Designing a minibinder against a DUF3805 protein

The starting design is a 70-residue helical minibinder that lays its third helix across a β-sheet of the target, a DUF3805 domain-containing protein from Flavobacteriaceae. Its second helix adds contacts alongside.

Target: MRSYTDEKFGFVFFYPNNWILEKENNIISVYNAENGLGALQFSIFYVGNDNQIDLKVELENFLGDYESVEVEMVNNLAYSTFDNNDRTWKYWLFQNGSSLILTSYNCEIEDKGKEDGVINQILNSFIQSSIS

Starting design: MDVKEAIKEILEELKEELKEAKKEGSSSFFKARKIFDKYMSQLEKLGDDKRIKNIAYIKANRLRHHLIVN

Computed backbone of the complex, before any changes:
């Protein structure tokens, strides 16, 4: 696994050696360019020292008024998944220190679940870095 | 028209429409979602090359994330 360290926002996560990481402004994209099915993308928001963020409400606001979209809380993580335009989408929202991290993943519906193991490994490494 | 070139044009049009929605300020998430879905429907019509489509979705979703962040 390779590591990514963001000195500006003070976090670290790990991703596979054969995956690509691209950063453009405050948006990080992680995917397998050769044989990939989808992409994991992070948006980083600077929220300062306010610890009273309603993650469920904030993710609902990001997703807008999708009629069939539900957001659930899993521990300290807001999560949603739905199908749209022949693709499946997953969204996570969590806090890392002074930052709010909006995470998305999408792939074709026929590929649903195929990259979940790797995606969850990357996400867990990111979330664990925020615990301290 | 070449598929890669068609994707490039779709992404440029998406970028411009998202910029206009941001300038108006109101309901930006709802407008951004509708704009995004319109252009993603066009991308789905261009063919079945999974790798090319995945790159196109990465770029399109990056544009939407950029609107949200800024």
């Amino acid at each position: 696994m390779r590591s990514y360290t963001d000195e500006k926002f003070g976090f670290v996560f790990f991703y596979p050696n054969n995956w690509i990481l691209e950063k453009e402004n405050n948006i990080i994209s992680v995917y397998n360019a050769e044989n990939g099915l989808g992409a994991l993308q992070f948006s980083i928001f600077y929220v300062g020292n306010d610890n009273q963020i309603d993650l469920k409400v904030e993710l609902e606001n990001f997703l807008g008024d999708y009629e069939s979209v539900e957001v659930e809380m899993v521990n300290n993580l807001a999560y949603s998944t739905f199908d749209n335009n022949d693709r499946t989408w997953k969204y996570w929202l969590f806090q890392n220190g002074s930052s709010l991290i909006l995470t998305s993943y999408n792939c074709e519906i026929e590929d649903k679940g195929k990259e979940d193991g790797v995606i969850n490994q990357i996400l867990n490494s990111f979330i664990q870095s925020s615990i301290s | 028209m070449d598929v890669k070139e068609a994707i490039k044009e779709i992404l440029e049009e998406l970028k411009e429409e998202l910029k206009e929605a941001k300038k108006e300020g109101s309901s930006s998430f709802f407008k951004a979602r509708k704009i995004f879905d319109k252009y993603m429907s066009q991308l789905e019509k261009l063919g079945d090359d999974k790798r090319i489509k995945n790159i196109a979705y990465i770029k399109a979703n990056r544009l939407r994330h950029h609107l949200i962040v800024n």

Along helix 3, binder Lys50 and Arg62 pair with acidic target residues, while Tyr57, Ile58 and His65 rest on the sheet. From helix 2, binder Phe29 and Arg33 lean on target Phe62 and Tyr66. All structures and binding outcomes here come from computation, and none is measured. Mutations are always in the binder, and each design is compared with the baseline, the best design so far.

1. Q: Does Ile55→Val/Tyr57→Lys improve recognition of the target? A: No, predicted recognition worsens sharply, and the baseline stands. Binder Ile55 lies against target Tyr31, and Tyr57 against target Arg87 and Trp89. The variant finds no reliable placement, so its contacts cannot be read. Trading a ring for a positive charge beside an arginine may be costly, but the shorter valine could contribute too.

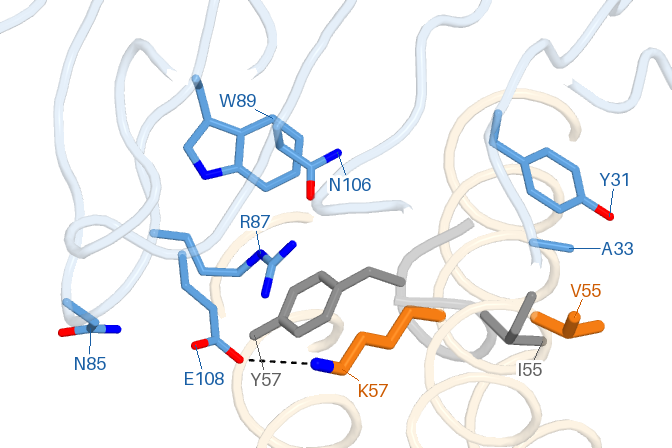
Ile55→Val/Tyr57→Lys near target Tyr31, Arg87 and Trp89, with old side chains gray, new ones orange and target residues blue. Each close-up shows one of several predicted models, with close polar atoms joined by dashes; the text follows the consensus of the predictions, so the two can differ.

2. Q: If the baseline acquires Phe29→Met, which way does binding move? A: Upward, by prediction, and this becomes the baseline. Phe29 touches target Phe62; methionine keeps that contact and adds target Asn61. Binder His65 also gains a hydrogen bond to target Tyr91, and binder His66 reaches target Asn25. A flexible hydrophobic chain may let both helices settle better than the rigid ring does.

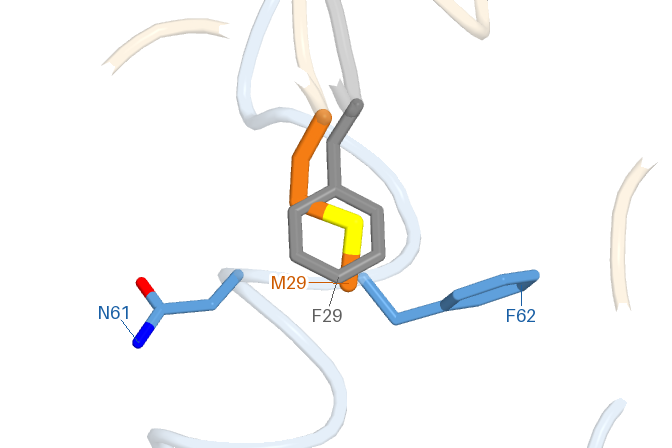
Phe29→Met beside target Asn61 and Phe62.

3. Q: Does Met40→Leu/Asn54→Tyr damage binding? A: It doesn't; predicted binding is about level, and neither mutation is kept. Met40 only grazes target Asn85, whereas leucine packs against it and Trp89. Binder Tyr54 retains asparagine's hydrogen bond to the target Gly38 backbone and spreads onto Tyr31, Gly36 and Leu37. Losses may offset these gains: binder Tyr57 leaves target Trp89, and Lys50 swaps target Asp111 for Glu108 as a salt-bridge partner.

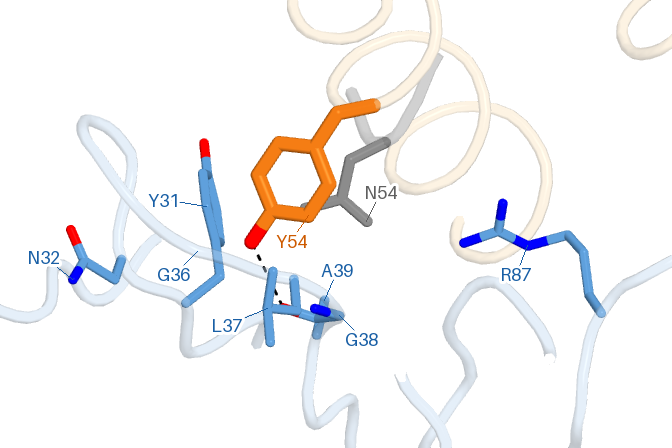
Asn54→Tyr among target Tyr31, Gly36, Leu37 and Gly38.

4. Q: Say we engineer Lys50→Ile into the binder. Gain, loss, or no real change? A: A large predicted loss, so lysine stays. It lies along target Glu108 and forms salt bridges with Glu110 and Asp111. Isoleucine hardly reaches this acidic patch, and binder Asn54 loses its hold on target Gly38. The site appears to need a long, positively charged side chain.

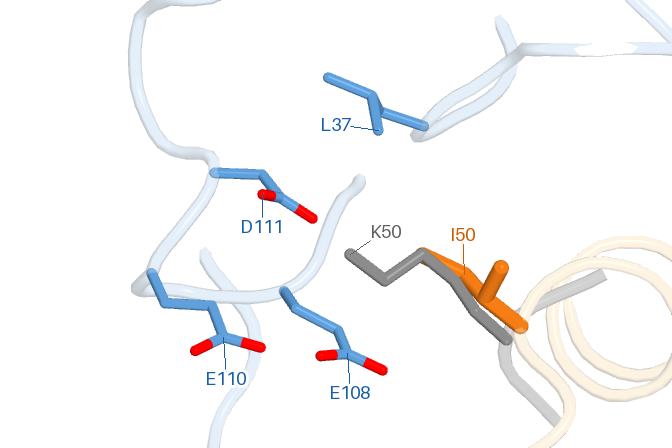
Lys50→Ile facing target Leu37, Glu108, Glu110 and Asp111.

5. Q: What is the net effect of Ile10→Val/Tyr57→Asp? A: A heavy net loss in predicted binding, with no dependable docking arrangement; the baseline is unchanged. Binder Ile10, in helix 1, has no lasting target contact, so suspicion falls on removing the Tyr57 ring from target Arg87 and Trp89. Designs with either charge here fare badly, suggesting that aromatic packing matters, though neither tests this position alone.

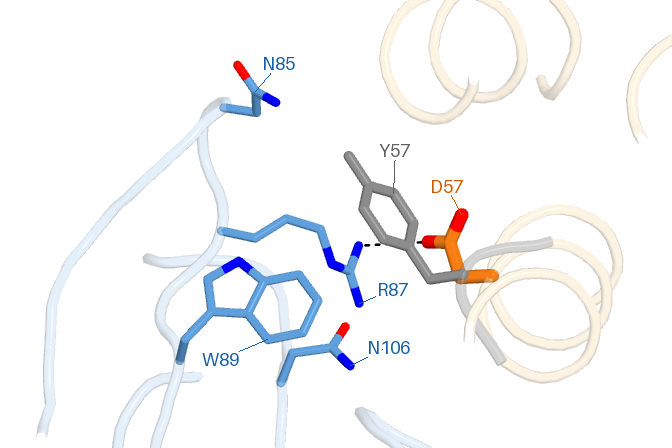
Tyr57→Asp near target Arg87 and Trp89.

6. Q: If we make Arg62→Tyr, do we lose affinity? A: Yes, predicted affinity falls steeply, and arginine stays. It forms salt bridges with target Glu22 and Glu24, hydrogen-bonds to Ser29 and rests against Ile27. The tyrosine variant cannot be placed with confidence, probably because a neutral ring cannot satisfy two neighbouring carboxylates.

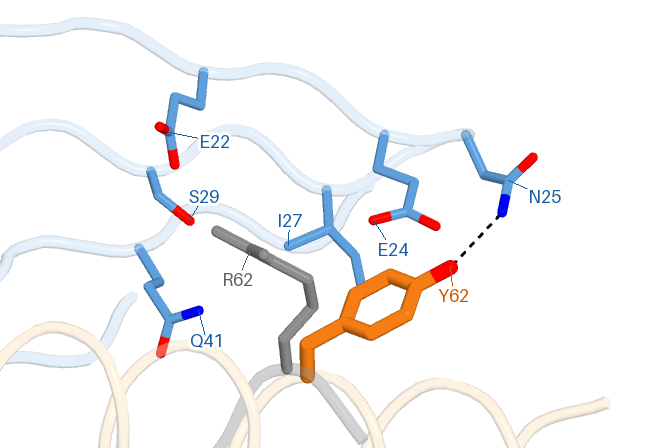
Arg62→Tyr near target Glu22, Glu24, Ile27 and Ser29.

7. Q: Does Asn54→Leu/Arg64→Leu improve recognition? A: No, modelled recognition worsens, and both are dropped. Binder Leu54, in helix 3, touches target Gly36 and Gly38 but cannot supply asparagine's hydrogen bond to the Gly38 backbone. Leu64 loses arginine's bond to target Tyr91, and binder His65 lets go of Tyr91 too. Either missing polar group could account for the decline.

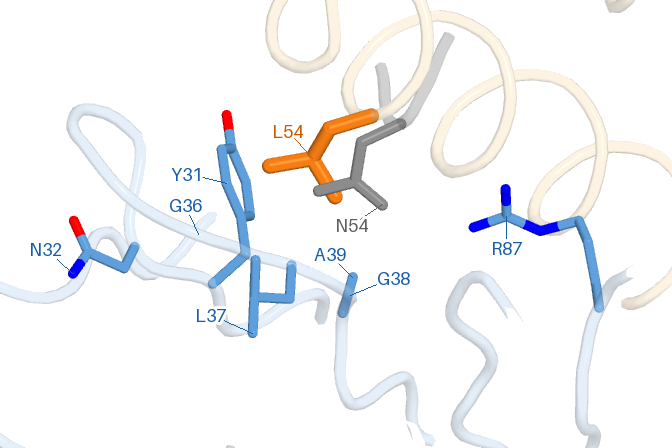
Asn54→Leu beside target Gly36, Leu37 and Gly38.

8. Q: If the baseline acquires His65→Tyr/Val69→Leu, which way does binding move? A: Upward, the prediction says, and both join the baseline. His65 hydrogen-bonds to target Ser43 and Tyr91; tyrosine bonds to Tyr91 and Ser104 instead, still packing against Phe62. Binder Leu69 keeps valine's contact with target Phe45 and adds Phe62. The larger residues seem to fill this aromatic patch better, though their shares cannot be separated.

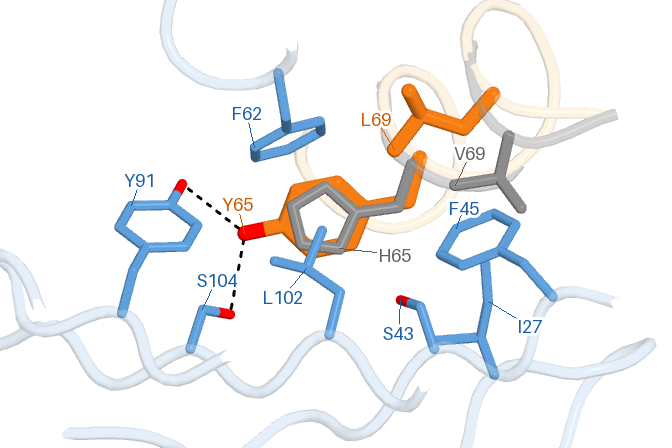
His65→Tyr/Val69→Leu among target Ser43, Phe45, Phe62, Tyr91 and Ser104.

9. Q: Does Met29→Glu/Tyr65→His damage binding? A: It does; predicted binding suffers badly, and the baseline holds. Binder Glu29 still touches target Phe62, but puts a charge against a hydrophobic ring. His65 regains target Ser43 while giving up tyrosine's bonds to Tyr91 and Ser104. Both changes plausibly hurt.

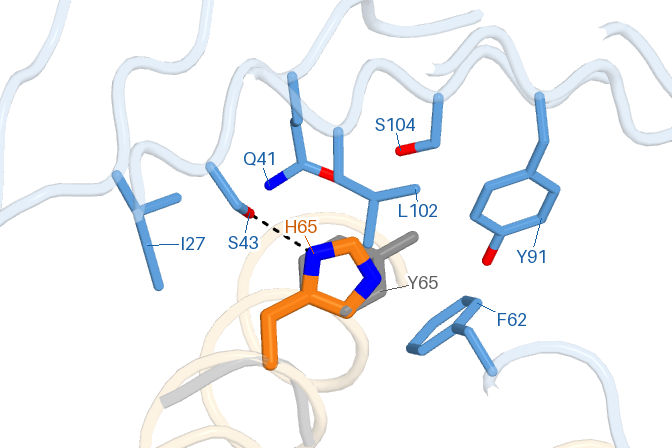
Tyr65→His near target Ser43, Phe62, Tyr91 and Ser104.

10. Q: Say we introduce Asp37→Leu. Gain, loss, or no real change? A: A large loss in the model, so aspartate remains. From helix 2 it hydrogen-bonds to target Asn84, whereas leucine makes no consistent contact. Binder Arg33 also slips off target Phe82. This edge of the interface seems to call for a polar partner.

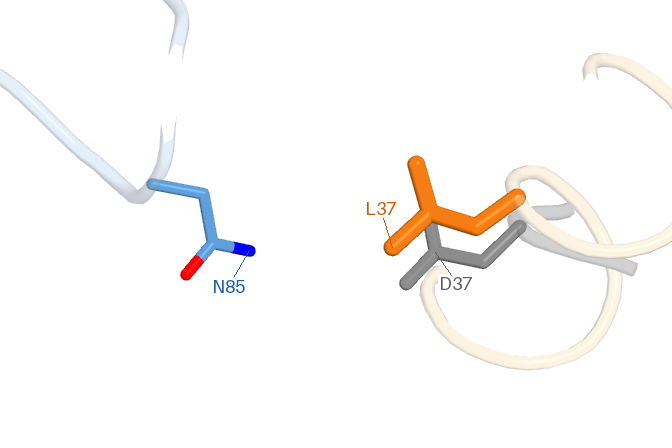
Asp37→Leu near target Asn85, with the old binder laid onto the new pose.

11. Q: What is the net effect of Met29→Leu/Lys50→Leu? A: A severe predicted loss, with no trustworthy pose, and neither is kept. The mutations alter the contact with target Phe62 and remove the salt bridges to target Glu110 and Asp111. Design 4 makes the lost charge the likelier cause, leaving leucine at binder position 29 an open question.

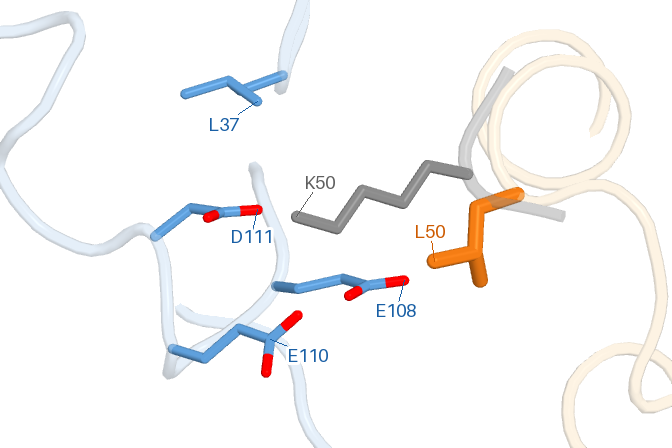
Lys50→Leu near target Glu108, Glu110 and Asp111, with the variant laid onto the earlier design's pose.

12. Q: If we make Phe30→Lys/Ile68→Leu, do we lose affinity? A: No, we are predicted to gain it, and this is the new baseline. Binder Lys30 lies against target Asp65, as phenylalanine does. Neither residue at binder position 68 holds a steady contact, while binder Tyr65 picks up target Gln41. Lysine may suit its acidic neighbour, but no salt bridge appears, and the contacts explain little of the gain.

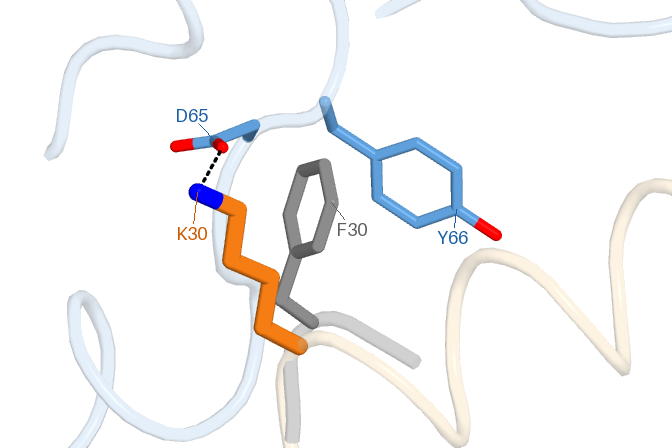
Phe30→Lys beside target Asp65 and Tyr66.

13. Q: Does Asn61→Ser improve recognition? A: No, computed recognition worsens, and asparagine stays. In the middle of helix 3, it hydrogen-bonds to target Gln41 and packs against Trp89. Serine keeps only the bond, and the salt bridge from binder Lys53 to target Glu108 disappears. Serine is probably too small to do both jobs.

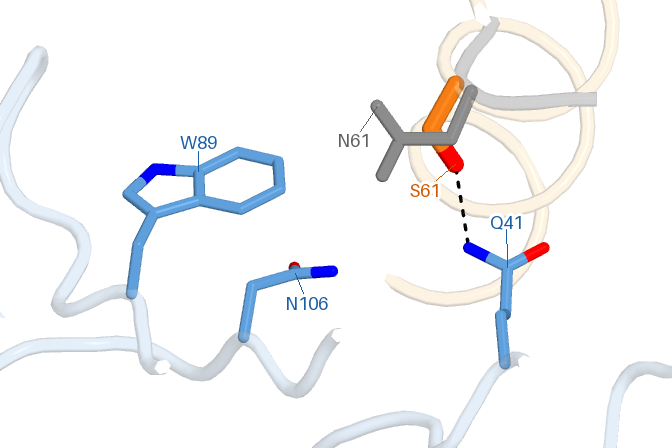
Asn61→Ser near target Gln41 and Trp89.

14. Q: If the baseline acquires Arg33→Glu, which way does binding move? A: Downward, by prediction, so arginine is retained. It hydrogen-bonds to the target Leu63 backbone and rests on Tyr66. Glutamate still rests there but bonds to the backbone of target Asp65 and Tyr66. Bringing negative charge to an already acidic loop may outweigh those new bonds.

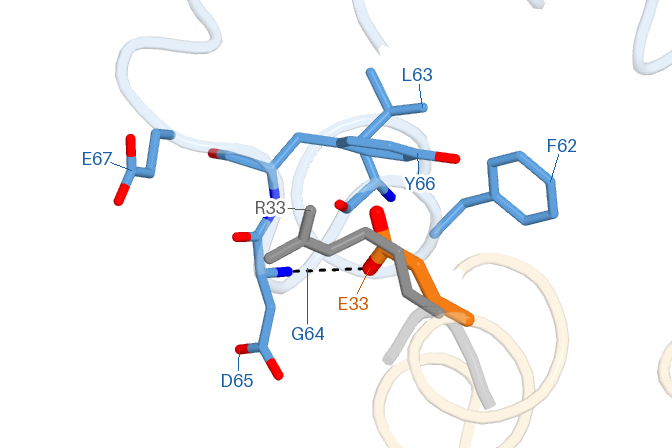
Arg33→Glu along target Leu63, Asp65, Tyr66 and Glu67.

15. Q: Does Asp37→Val damage binding? A: It does; predicted binding suffers, and the baseline is unchanged. Aspartate now hydrogen-bonds to both target Tyr66 and Asn84, which valine merely brushes. Like leucine in design 10, it has no group that can accept those bonds.

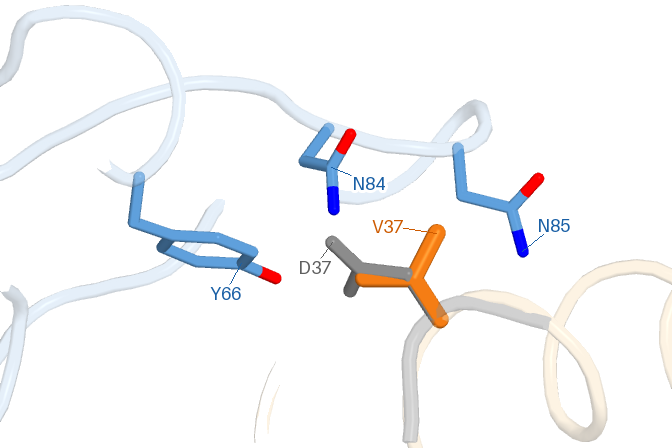
Asp37→Val near target Tyr66, Asn84 and Asn85.

16. Q: Say we engineer in Arg33→Glu/His66→Tyr. Gain, loss, or no real change? A: A large predicted loss, and both are set aside. Glu33 again trades the target Leu63 backbone for that of Asp65 and Tyr66. The binder's new Tyr66 touches target Asn25 just as histidine does, while binder Ile55 leaves target Tyr31. The drop exceeds that of design 14, suggesting an added cost from tyrosine that its own contacts do not explain.

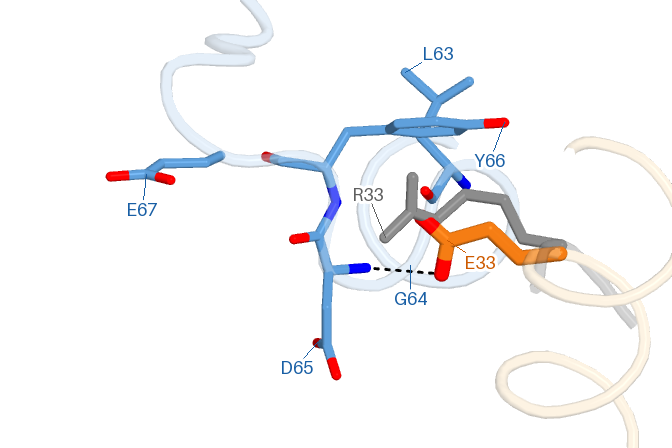
Arg33→Glu beside target Leu63, Asp65 and Tyr66.

17. Q: What is the net effect of Ile58→Val/Arg64→Leu? A: A steep net loss in expected binding, so the baseline stands. Binder Val58 keeps isoleucine's contact with target Tyr31 and its backbone bond to Gln41, but no longer reaches Ala39. Leu64 exchanges arginine's hydrogen bond to target Tyr91 for packing against Phe62. Both designs carrying Leu64 decline, although neither isolates it.

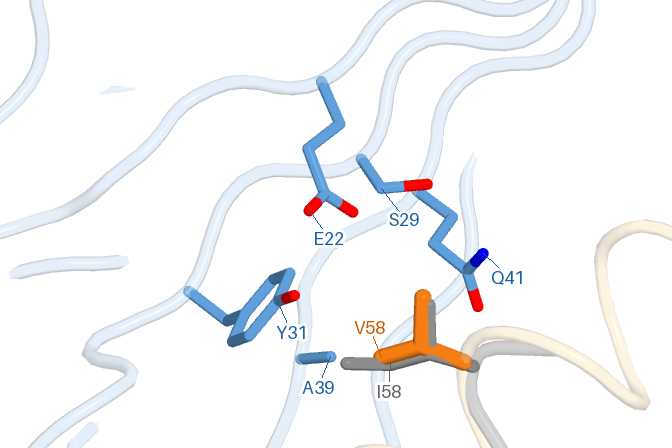
Ile58→Val near target Tyr31, Ala39 and Gln41.

The best overall is design 12, carrying Phe29→Met/Phe30→Lys/His65→Tyr/Ile68→Leu/Val69→Leu. Its interface is modelled with confidence, and it is predicted to bind far better than the start.

Final design: MDVKEAIKEILEELKEELKEAKKEGSSSMKKARKIFDKYMSQLEKLGDDKRIKNIAYIKANRLRYHLLLN

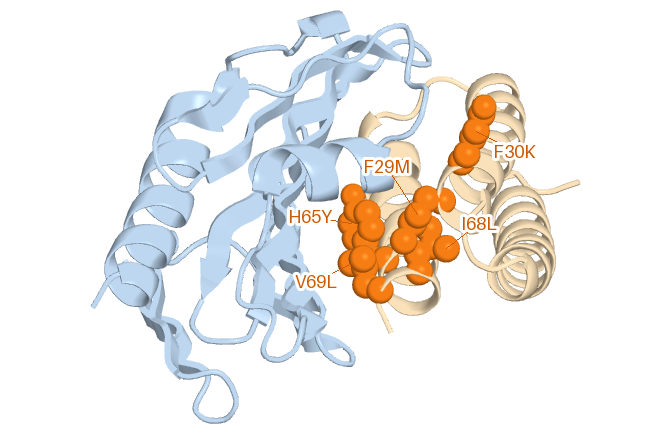
The whole final complex, with the target pale blue, the binder pale orange and side chains that differ from the start as orange spheres.

What, then, does this target want? The predictions favor long, positive side chains facing its acidic patches: binder Lys50 at target Glu110 and Asp111, Arg62 at Glu22 and Glu24, and Arg33 beside the Asp65 loop. They also favor hydrogen-bonding residues at binder positions 37 and 61, and flexible, hydrophobic Met29 against target Phe62.

On evidence from paired mutations, they favor keeping binder Tyr57 and Ile58 on the sheet, hydrogen-bonding groups at 54 and 64, Tyr65 with Leu69 in the aromatic patch, and Lys30 with Leu68. The changes to avoid are removing or reversing the positive charges, replacing hydrogen-bond partners with aliphatic residues, and shrinking the side chains that lie on the sheet.